# How a Helical Minibinder Reads the Surface of MraZ

## The surface and its partner

The binder covers a patch of the target built mostly from helices, with a strand and a loop at its edges. The middle of the patch is nonpolar, and acidic side chains lie around it. The target is the transcriptional regulator MraZ from *Parvularcula*, a member of a family of bacterial DNA-binding proteins.

Target sequence: MATVEGQVTERGDLRAAARFTGRFPGKLDTKSRVVIPTEFRQQLVAPEVYAFPSLTEDVLQLGTAEMLADLLEAIAGQDVYDEDRWLIEEEITAGVLRLAIDETGRVSLPKNLREHAKLSGPVGFAGRGRHFILADAAWLEARRLKARQAAGRHAETLRARSLPSVQSGRKS

The binder is a 65-residue helical minibinder.

Starting sequence: DFAAAFAAYPDDSLRRFFEFLLRLIRDNGASDRELERFIRRARDQGLSAREVKREMIRFLRRKIQ

Folding the sequences together gives this model.
Amino acid sequence: MATVEGQVTERGDLRAAARFTGRFPGKLDTKSRVVIPTEFRQQLVAPEVYAFPSLTEDVLQLGTAEMLADLLEAIAGQDVYDEDRWLIEEEITAGVLRLAIDETGRVSLPKNLREHAKLSGPVGFAGRGRHFILADAAWLEARRLKARQAAGRHAETLRARSLPSVQSGRKS
Amino acid sequence: DFAAAFAAYPDDSLRRFFEFLLRLIRDNGASDRELERFIRRARDQGLSAREVKREMIRFLRRKIQ
Repeated sequence: MATVEGQVTERGDLRAAARFTGRFPGKLDTKSRVVIPTEFRQQLVAPEVYAFPSLTEDVLQLGTAEMLADLLEAIAGQDVYDEDRWLIEEEITAGVLRLAIDETGRVSLPKNLREHAKLSGPVGFAGRGRHFILADAAWLEARRLKARQAAGRHAETLRARSLPSVQSGRKS
Repeated sequence: DFAAAFAAYPDDSLRRFFEFLLRLIRDNGASDRELERFIRRARDQGLSAREVKREMIRFLRRKIQ
């Protein structure tokens, strides 16, 4: 029945959602190739990935054409001045590459992509929902540490303001 | 090559962007017939550049579903 009118397996559901989650270590090899994590490759619809140098971070954005559609739609729908919109559209046009994934799960990274993300050896992948990123390993670790610090500040602030037992225990 | 399809648009950057979008749509499963039909419809209806962009994004999403 799972394969009947619904035509949807558990894997098919995940692919339809294009869900990229998790962090995975990687390495840029001596032929300028990286292995796309199996977990991410399973979410792709073809043996290829679109790659785009992030406009705001030293990372590569990777994903299906859905990633590009989301970006293009966001730019079309934002309060972006016409001059800035043209420049951003030009940058997307010039920066997007379609990279073939070989049978071992590897993609070759052209020089301009490697230079944008400052990739030289240790790298990492991180999911961002409808796309994922490829970045220098140290960059990703620094980002993770910042996120933990931010979460700690919020948890501490919440406890300081919201826990009556702490406040009611005062002896003044 | 889609350059001739948008010769009526005066901005070279706009034409290059439309060519990029059409290539993206083709690479994601649109046939040449579907692309020609889209171009003809856009021209016949006199769609603005903004309308063409929106329709191309909708076209792309239909192909990647």

No affinity was ever measured for these proteins; the structures and the binding outcomes alike are computed predictions.

In the modelled starting complex, helix 2 of the binder lay along the target residues W86, L72, E89, I92, T93 and V96, and its far end reached Y50, L68 and R98. Helix 4 of the binder ran beside it, over the target's A65, E66, A69, D70 and E73. Each mutant below is compared with the parent sequence, meaning the best design up to that point.

## Helix 2 against W86 and the nonpolar patch

The first mutant carried L14D, near the start of binder helix 2. Given this mutation, the binder was predicted to bind the target better. L14 had rested against the target's W86. D14 kept that contact and added a hydrogen bond to W86, although it also brought a negative charge near the target's E89. The new hydrogen bond probably outweighed that repulsion. L14D was carried forward into the parent sequence.

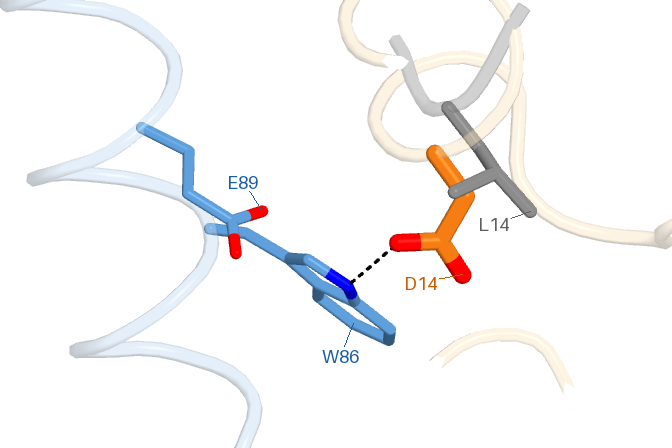
Close-up of L14D, with the old side chain in gray, the new one in orange and the target's W86 and E89 in blue. Throughout, dashed lines are the polar contacts of just the one model drawn; a bond that most other predictions lack is treated as absent in the text.

The next mutant carried F20E, in the middle of helix 2. With the parent sequence as the baseline, the mutation was predicted to lower affinity for the target by a wide margin. F20 had been in contact with the target's I92, T93 and V96. For the mutant, the model found no reliable placement on the target, so no new contacts can be read. A charged side chain was probably a poor substitute for a phenylalanine in such nonpolar surroundings. F20 stayed.

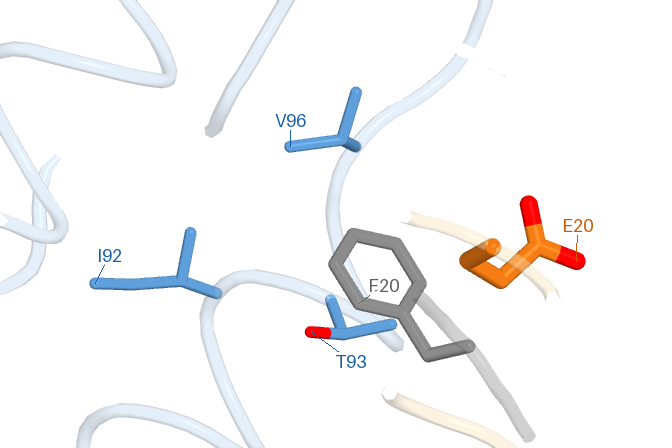
Close-up of F20E beside the target's I92, T93 and V96.

Another mutant combined S13W/F17R/L21M on helix 2 with I64V on helix 4. With these four mutations, the binder appeared in the predictions to bind the target far less tightly. In the parent sequence, S13 touched W86, F17 lay against L72 and E89, L21 met L72, and I64 covered A65 and E66. The mutant had no trustworthy modelled pose. F17R put a charge where an aromatic ring had met L72, which may have contributed, but the four changes cannot be separated. None was kept.

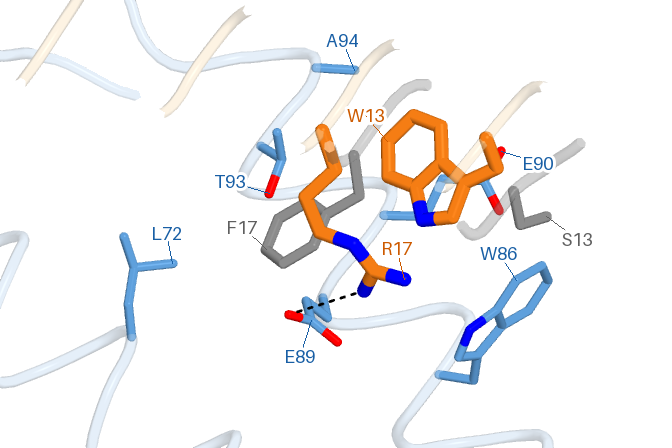
Close-up of S13W and F17R, with the target's L72, W86, E89 and E90 among the residues drawn.

## The acidic edge and the middle of helix 2

R61H changed a residue on helix 4 of the binder. With it, the binder was predicted to grip the target worse. R61 had touched A69 and formed salt bridges with the target's D70 and E73, despite lying near the like-charged R130. H61 kept only the contact with A69. The loss of both salt bridges is the likely reason, and R61 remained.

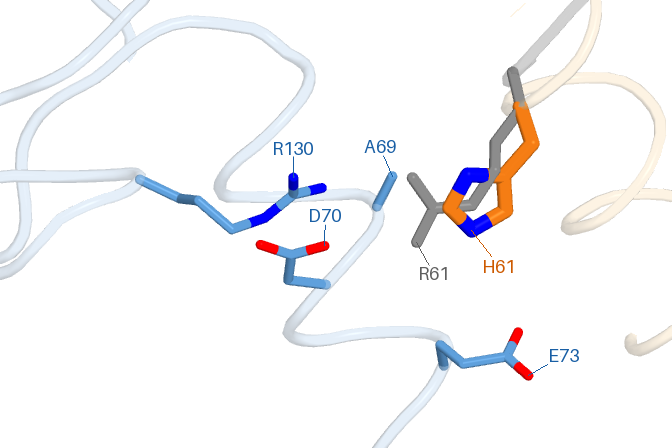
Close-up of R61H near the target's A69, D70, E73 and R130.

F17H tested a different ring at a central position of helix 2. Carrying it, the binder was expected to attach to the target less firmly. F17 had packed against L72 and E89. H17 still met E89 and gained a hydrogen bond to T93, but it no longer touched L72. Nearby, F20 lost its contact with I92, and L21 lost its own with L72. The more polar ring probably served this nonpolar spot less well, and the hydrogen bond did not make up the difference. The parent sequence kept F17.

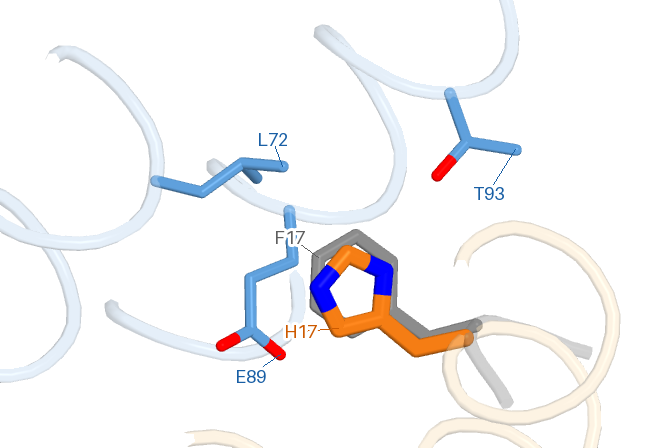
Close-up of F17H with the target's L72, E89 and T93.

L24Y lay further along helix 2. With this mutation, the binder was predicted to hold the target much less firmly. L24 had fitted against the target's Y50 and L68. The mutant gave no dependable pose, so the fate of those contacts is unknown. One plausible reading is that the site had no room for a side chain as large as tyrosine. L24 was retained.

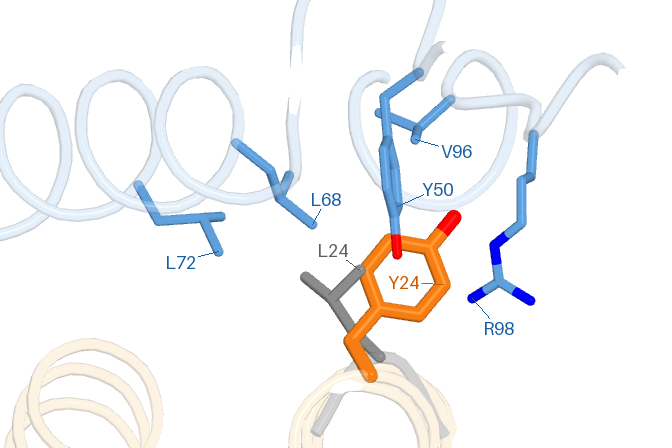
Close-up of L24Y, with the target's Y50, L68 and R98 among the residues drawn.

R54Q fell on helix 4, at the margin of the interface. Given this mutation, the binder was predicted to bind the target no differently. R54 had only grazed the target's A76, and Q54 did the same. Exchanging a charged side chain for a neutral one probably mattered little where contact was so slight. The mutation was not adopted.

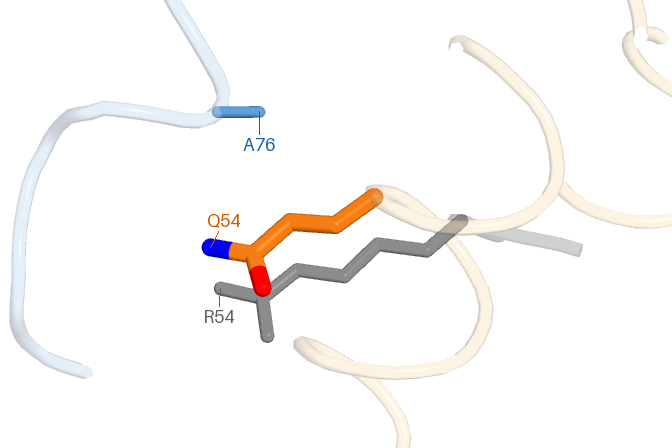
Close-up of R54Q beside the target's A76.

## Y50, R98 and the loop beside W86

D27E lengthened an acidic side chain near the end of helix 2. With the parent sequence as the baseline, it was predicted to keep affinity for the target essentially unchanged. D27 had packed against R98 and formed a salt bridge with it. E27 still touched R98 and made a hydrogen bond to Y50, but the salt bridge was absent from the model. One polar interaction seems to have replaced another. D27 stayed for the time being.

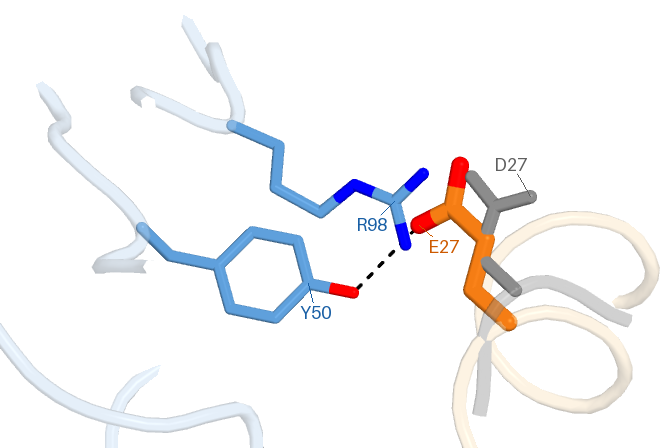
Close-up of D27E near the target's Y50 and R98.

D11H changed the loop just ahead of helix 2. With this mutation, the binder appeared in the predictions to bind the target more tightly. Both D11 and H11 lay against W86, so the list of contacts does not itself explain the gain. An aromatic ring may simply have been a better neighbour for tryptophan than a carboxylate. D11H joined L14D in the parent sequence.

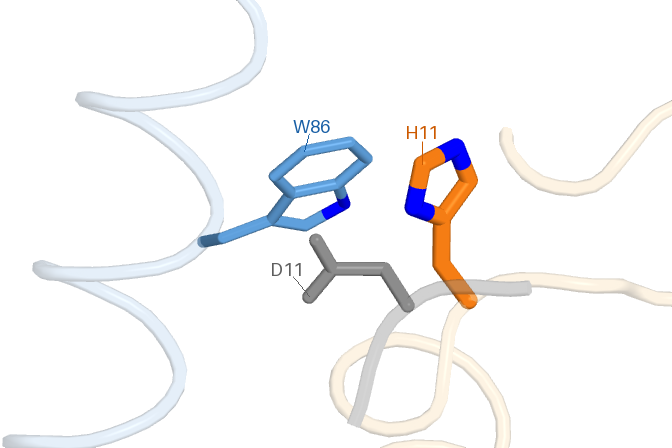
Close-up of D11H beside the target's W86.

D27E was then made again, now in the presence of H11. With it, the binder was predicted to grip the target about the same. This time E27 kept the salt bridge with R98 and also made the hydrogen bond to Y50. Elsewhere, the binder's R50 gained a salt bridge with the target's D82. These extra polar contacts brought no clear predicted benefit, and the contacts do not show why. The parent sequence again kept D27.

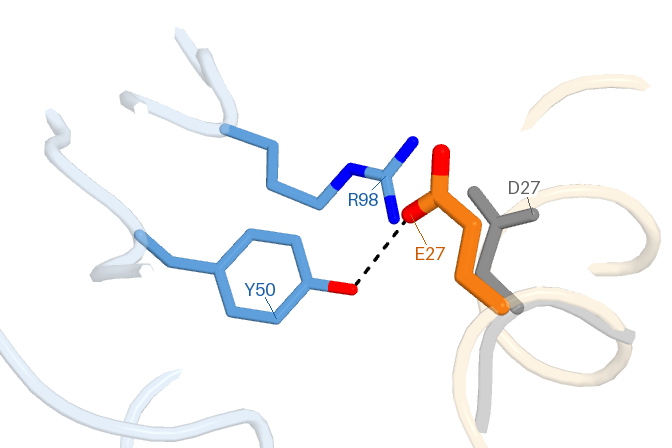
Close-up of D27E, made in the parent carrying H11, with the target's Y50 and R98.

## Charges along both helices

The next mutant joined D14E on helix 2 to R54M/L60E/R61E on helix 4. Carrying all four, the binder was expected to attach to the target far less firmly. D14 had made its hydrogen bond to W86, L60 had covered A69, and R61 had paired with D70 and E73; R54 had no steady contact. No confident arrangement emerged for the mutant. R61E set a negative charge opposite two acidic target residues, a likely source of repulsion, but its share of the loss cannot be isolated. All four mutations were dropped.

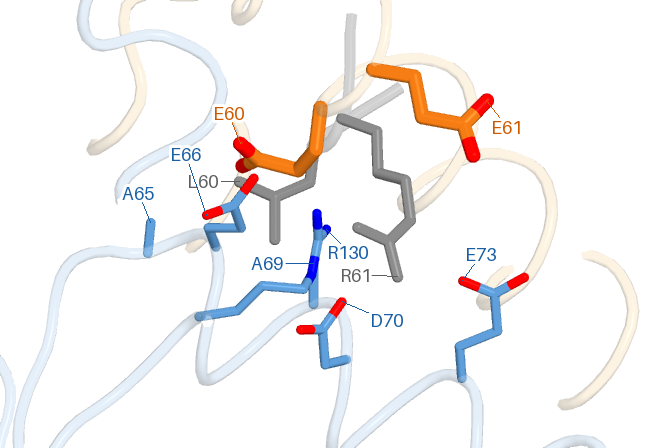
L60E and R61E laid onto the earlier design's pose, with the target's A69, D70, E73 and R130 among the residues drawn.

D12P/R16G/D27E/K63V brought together three changes on helix 2 and one on helix 4. With them, the binder was predicted to hold the target more firmly. Residues 12 and 63 had no steady target contact before or after, while G16 came just within reach of T93. E27 bonded to both Y50 and R98, and the unchanged S13 gained a contact with E90. D27E had made no clear difference alone, so the gain probably depended on the other mutations or on the combination; the contacts do not settle which. All four entered the parent sequence.

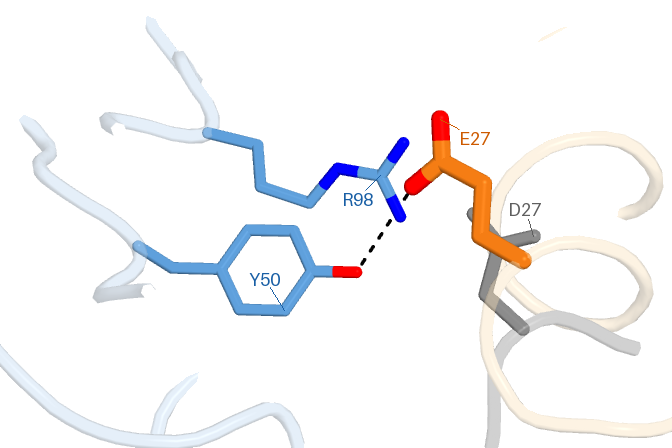
Close-up of D27E within the four-mutation variant, near the target's Y50 and R98.

R50E reversed a charge on helix 4. Given this mutation, the binder was predicted to bind the target about as well as before. R50 had formed a salt bridge with D82 while lying near the like-charged R85. E50 paired with R85 instead, and lay near the like-charged E89. One attraction and one repulsion were probably traded for another such pair. R50 was retained.

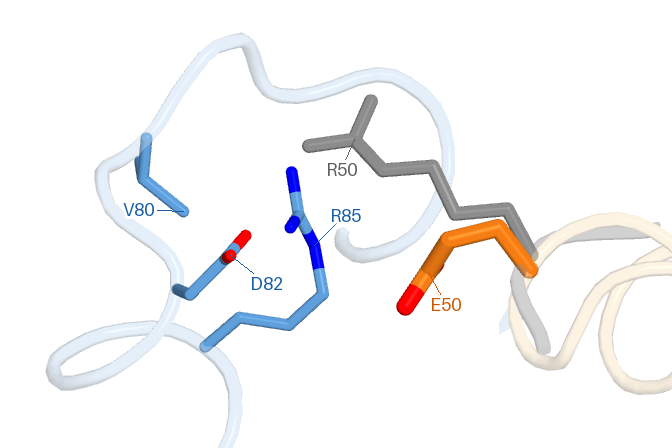
Close-up of R50E near the target's V80, D82 and R85.

D14S/F20L/R50E/R61K altered both helices at once. With the parent sequence as the baseline, the combination was predicted to lower affinity for the target. S14 made only glancing contact with W86 and E89, losing the hydrogen bond to W86. L20 met L72 and V96 but no longer I92 or T93. E50 paired with R85, and K61 preserved the salt bridges with D70 and E73. K53 lost its packing against E89, while P10 gained a contact with W86. The weaker contact at position 14 may have contributed, but no single mutation can be blamed. The parent sequence was unchanged.

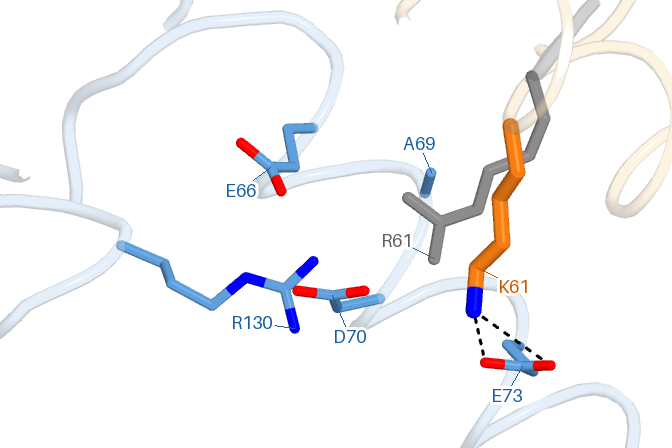
Close-up of R61K with the target's A69, D70, E73 and R130 among the residues drawn.

## W86 again, and the faces turned away

D14V placed a nonpolar side chain at position 14 of helix 2. With it, the binder appeared in the predictions to bind the target less tightly. D14 had packed against W86 and hydrogen-bonded to it. V14 scarcely reached W86, and S13 lost its packing against E90. Valine cannot replace the side-chain hydrogen bond of aspartate, which probably explains much of the loss. D14 stayed.

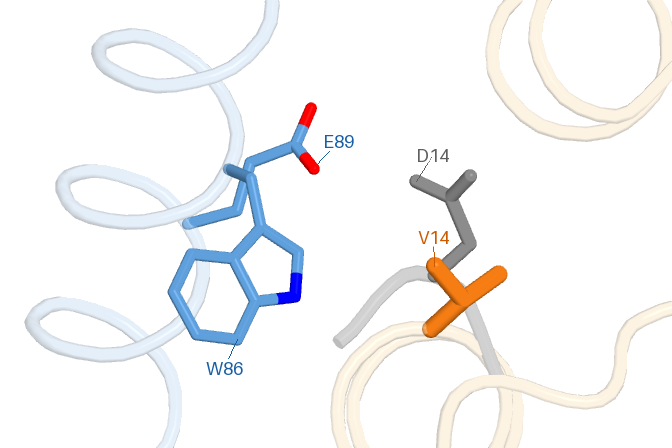
Close-up of D14V beside the target's W86 and E89.

F17M/L21I/E27A on helix 2 were combined with I57A on helix 4. With these mutations, the binder was predicted to grip the target far worse. M17 still met L72 and E89, I21 still met L72, and A57 still met L72 and E73. A27, however, lost every steady contact with Y50 and R98, and F20 lost I92. R50 and K53 picked up new contacts that evidently did not compensate. Losing the acidic group at position 27 may have been costly, though the set cannot be untangled. None was kept.

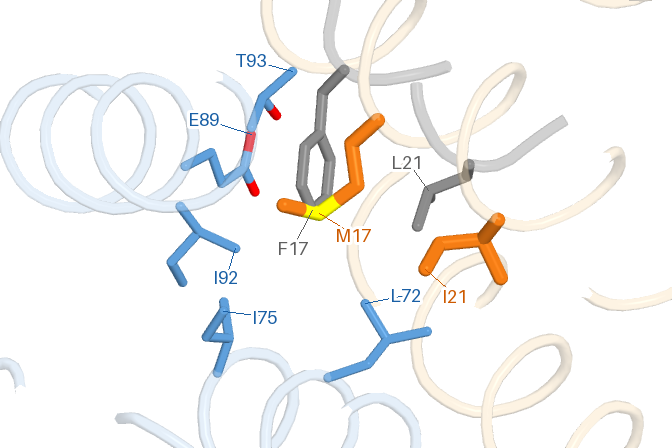
Close-up of F17M and L21I, with the target's L72, E89 and I92 among the residues drawn.

E36A changed helix 3. Carrying it, the binder was expected to attach to the target with equal firmness. Neither E36 nor A36 had a steady contact with the target, so losing the charge probably removed nothing that the interface used. E36 was left in place.

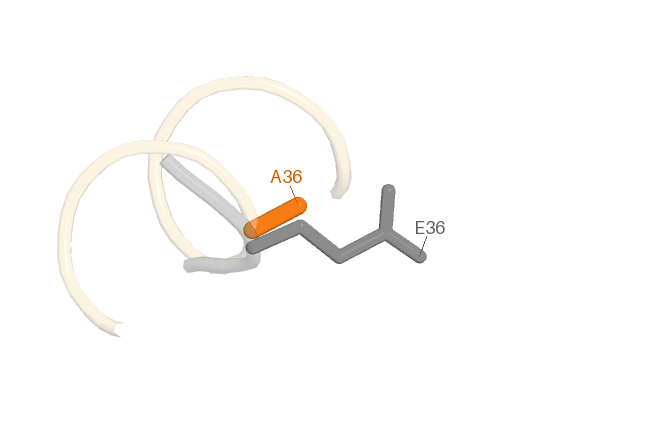
Close-up of E36A, where no target residue lies close enough to be drawn.

R26Q was on helix 2, but away from the target. With it, the binder was predicted to hold the target just as firmly. Neither side chain made steady contact, which fits the lack of a clear effect. R26 was left in place.

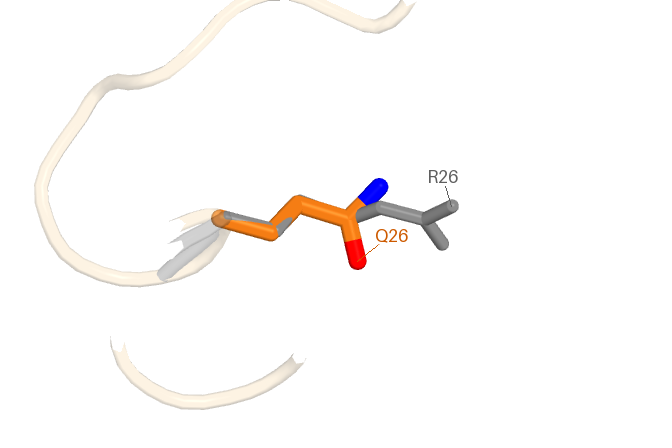
Close-up of R26Q, where no target residue lies close enough to be drawn.

H11N/S13A/G16R/V52T spanned the loop, helix 2 and helix 4. Given these mutations, the binder was predicted to bind the target worse. N11 and A13 still touched W86, but A13 lost the packing and hydrogen bond that S13 had made with E90. R16 had no steady contact, and neither V52 nor T52 touched the target. The lost hydrogen bond is a plausible contributor, but the four mutations were not tested apart. The parent sequence stood.

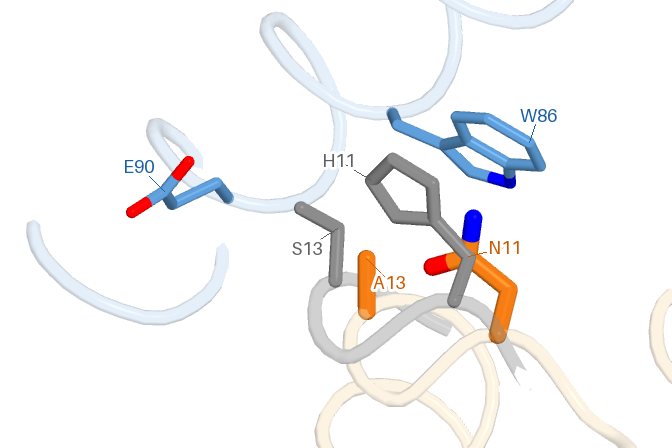
Close-up of H11N and S13A beside the target's W86 and E90.

The best design was therefore the parent carrying D11H, D12P, L14D, R16G, D27E and K63V, predicted to bind far better than the starting sequence.

Final sequence: DFAAAFAAYPHPSDRGFFEFLLRLIRENGASDRELERFIRRARDQGLSAREVKREMIRFLRRVIQ

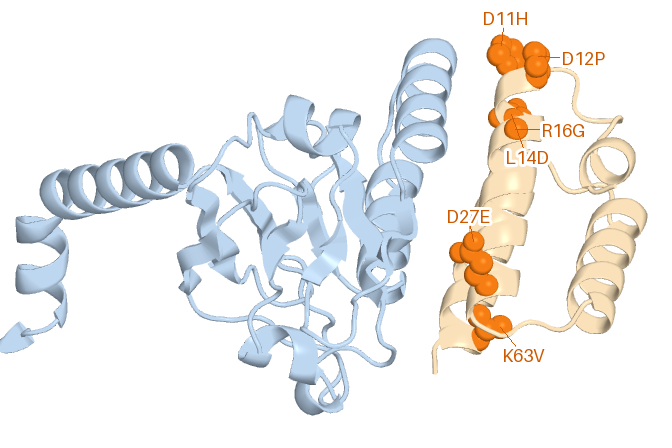
The whole final complex, with the target in pale blue, the binder in pale orange, and the side chains that differ from the start as orange spheres.

## What this surface asks of a binder

The predictions favor a binder whose helix 2 sets nonpolar side chains against the middle of the patch. Position 17 favored phenylalanine over histidine, and position 24 leucine over tyrosine. Position 20 needs a nonpolar side chain, and a charge there should be avoided; leucine was seen only within a weaker combination, so its own effect is unknown.

Around W86, the predictions favor aspartate at position 14, where both leucine and valine did worse, and histidine rather than aspartate at position 11. Serine at position 13 can reach E90, but its value was never isolated.

On helix 4, position 61 calls for arginine facing D70 and E73. Histidine lost those salt bridges and did worse. Lysine kept them, but appeared only in a weaker combination. A negative charge there is best avoided on chemical grounds, although it too was tried only in company.

Near Y50 and R98, position 27 accepted either aspartate or glutamate; alanine lost the contacts, in a mutant with other changes. Position 50 tolerated either charge, since target residues of both signs lie nearby. Single mutations at positions 26, 36 and 54, with little or no target contact, made no clear difference. Yet the gain that came with D12P, R16G, D27E and K63V is a reminder that contacts alone do not explain every predicted improvement.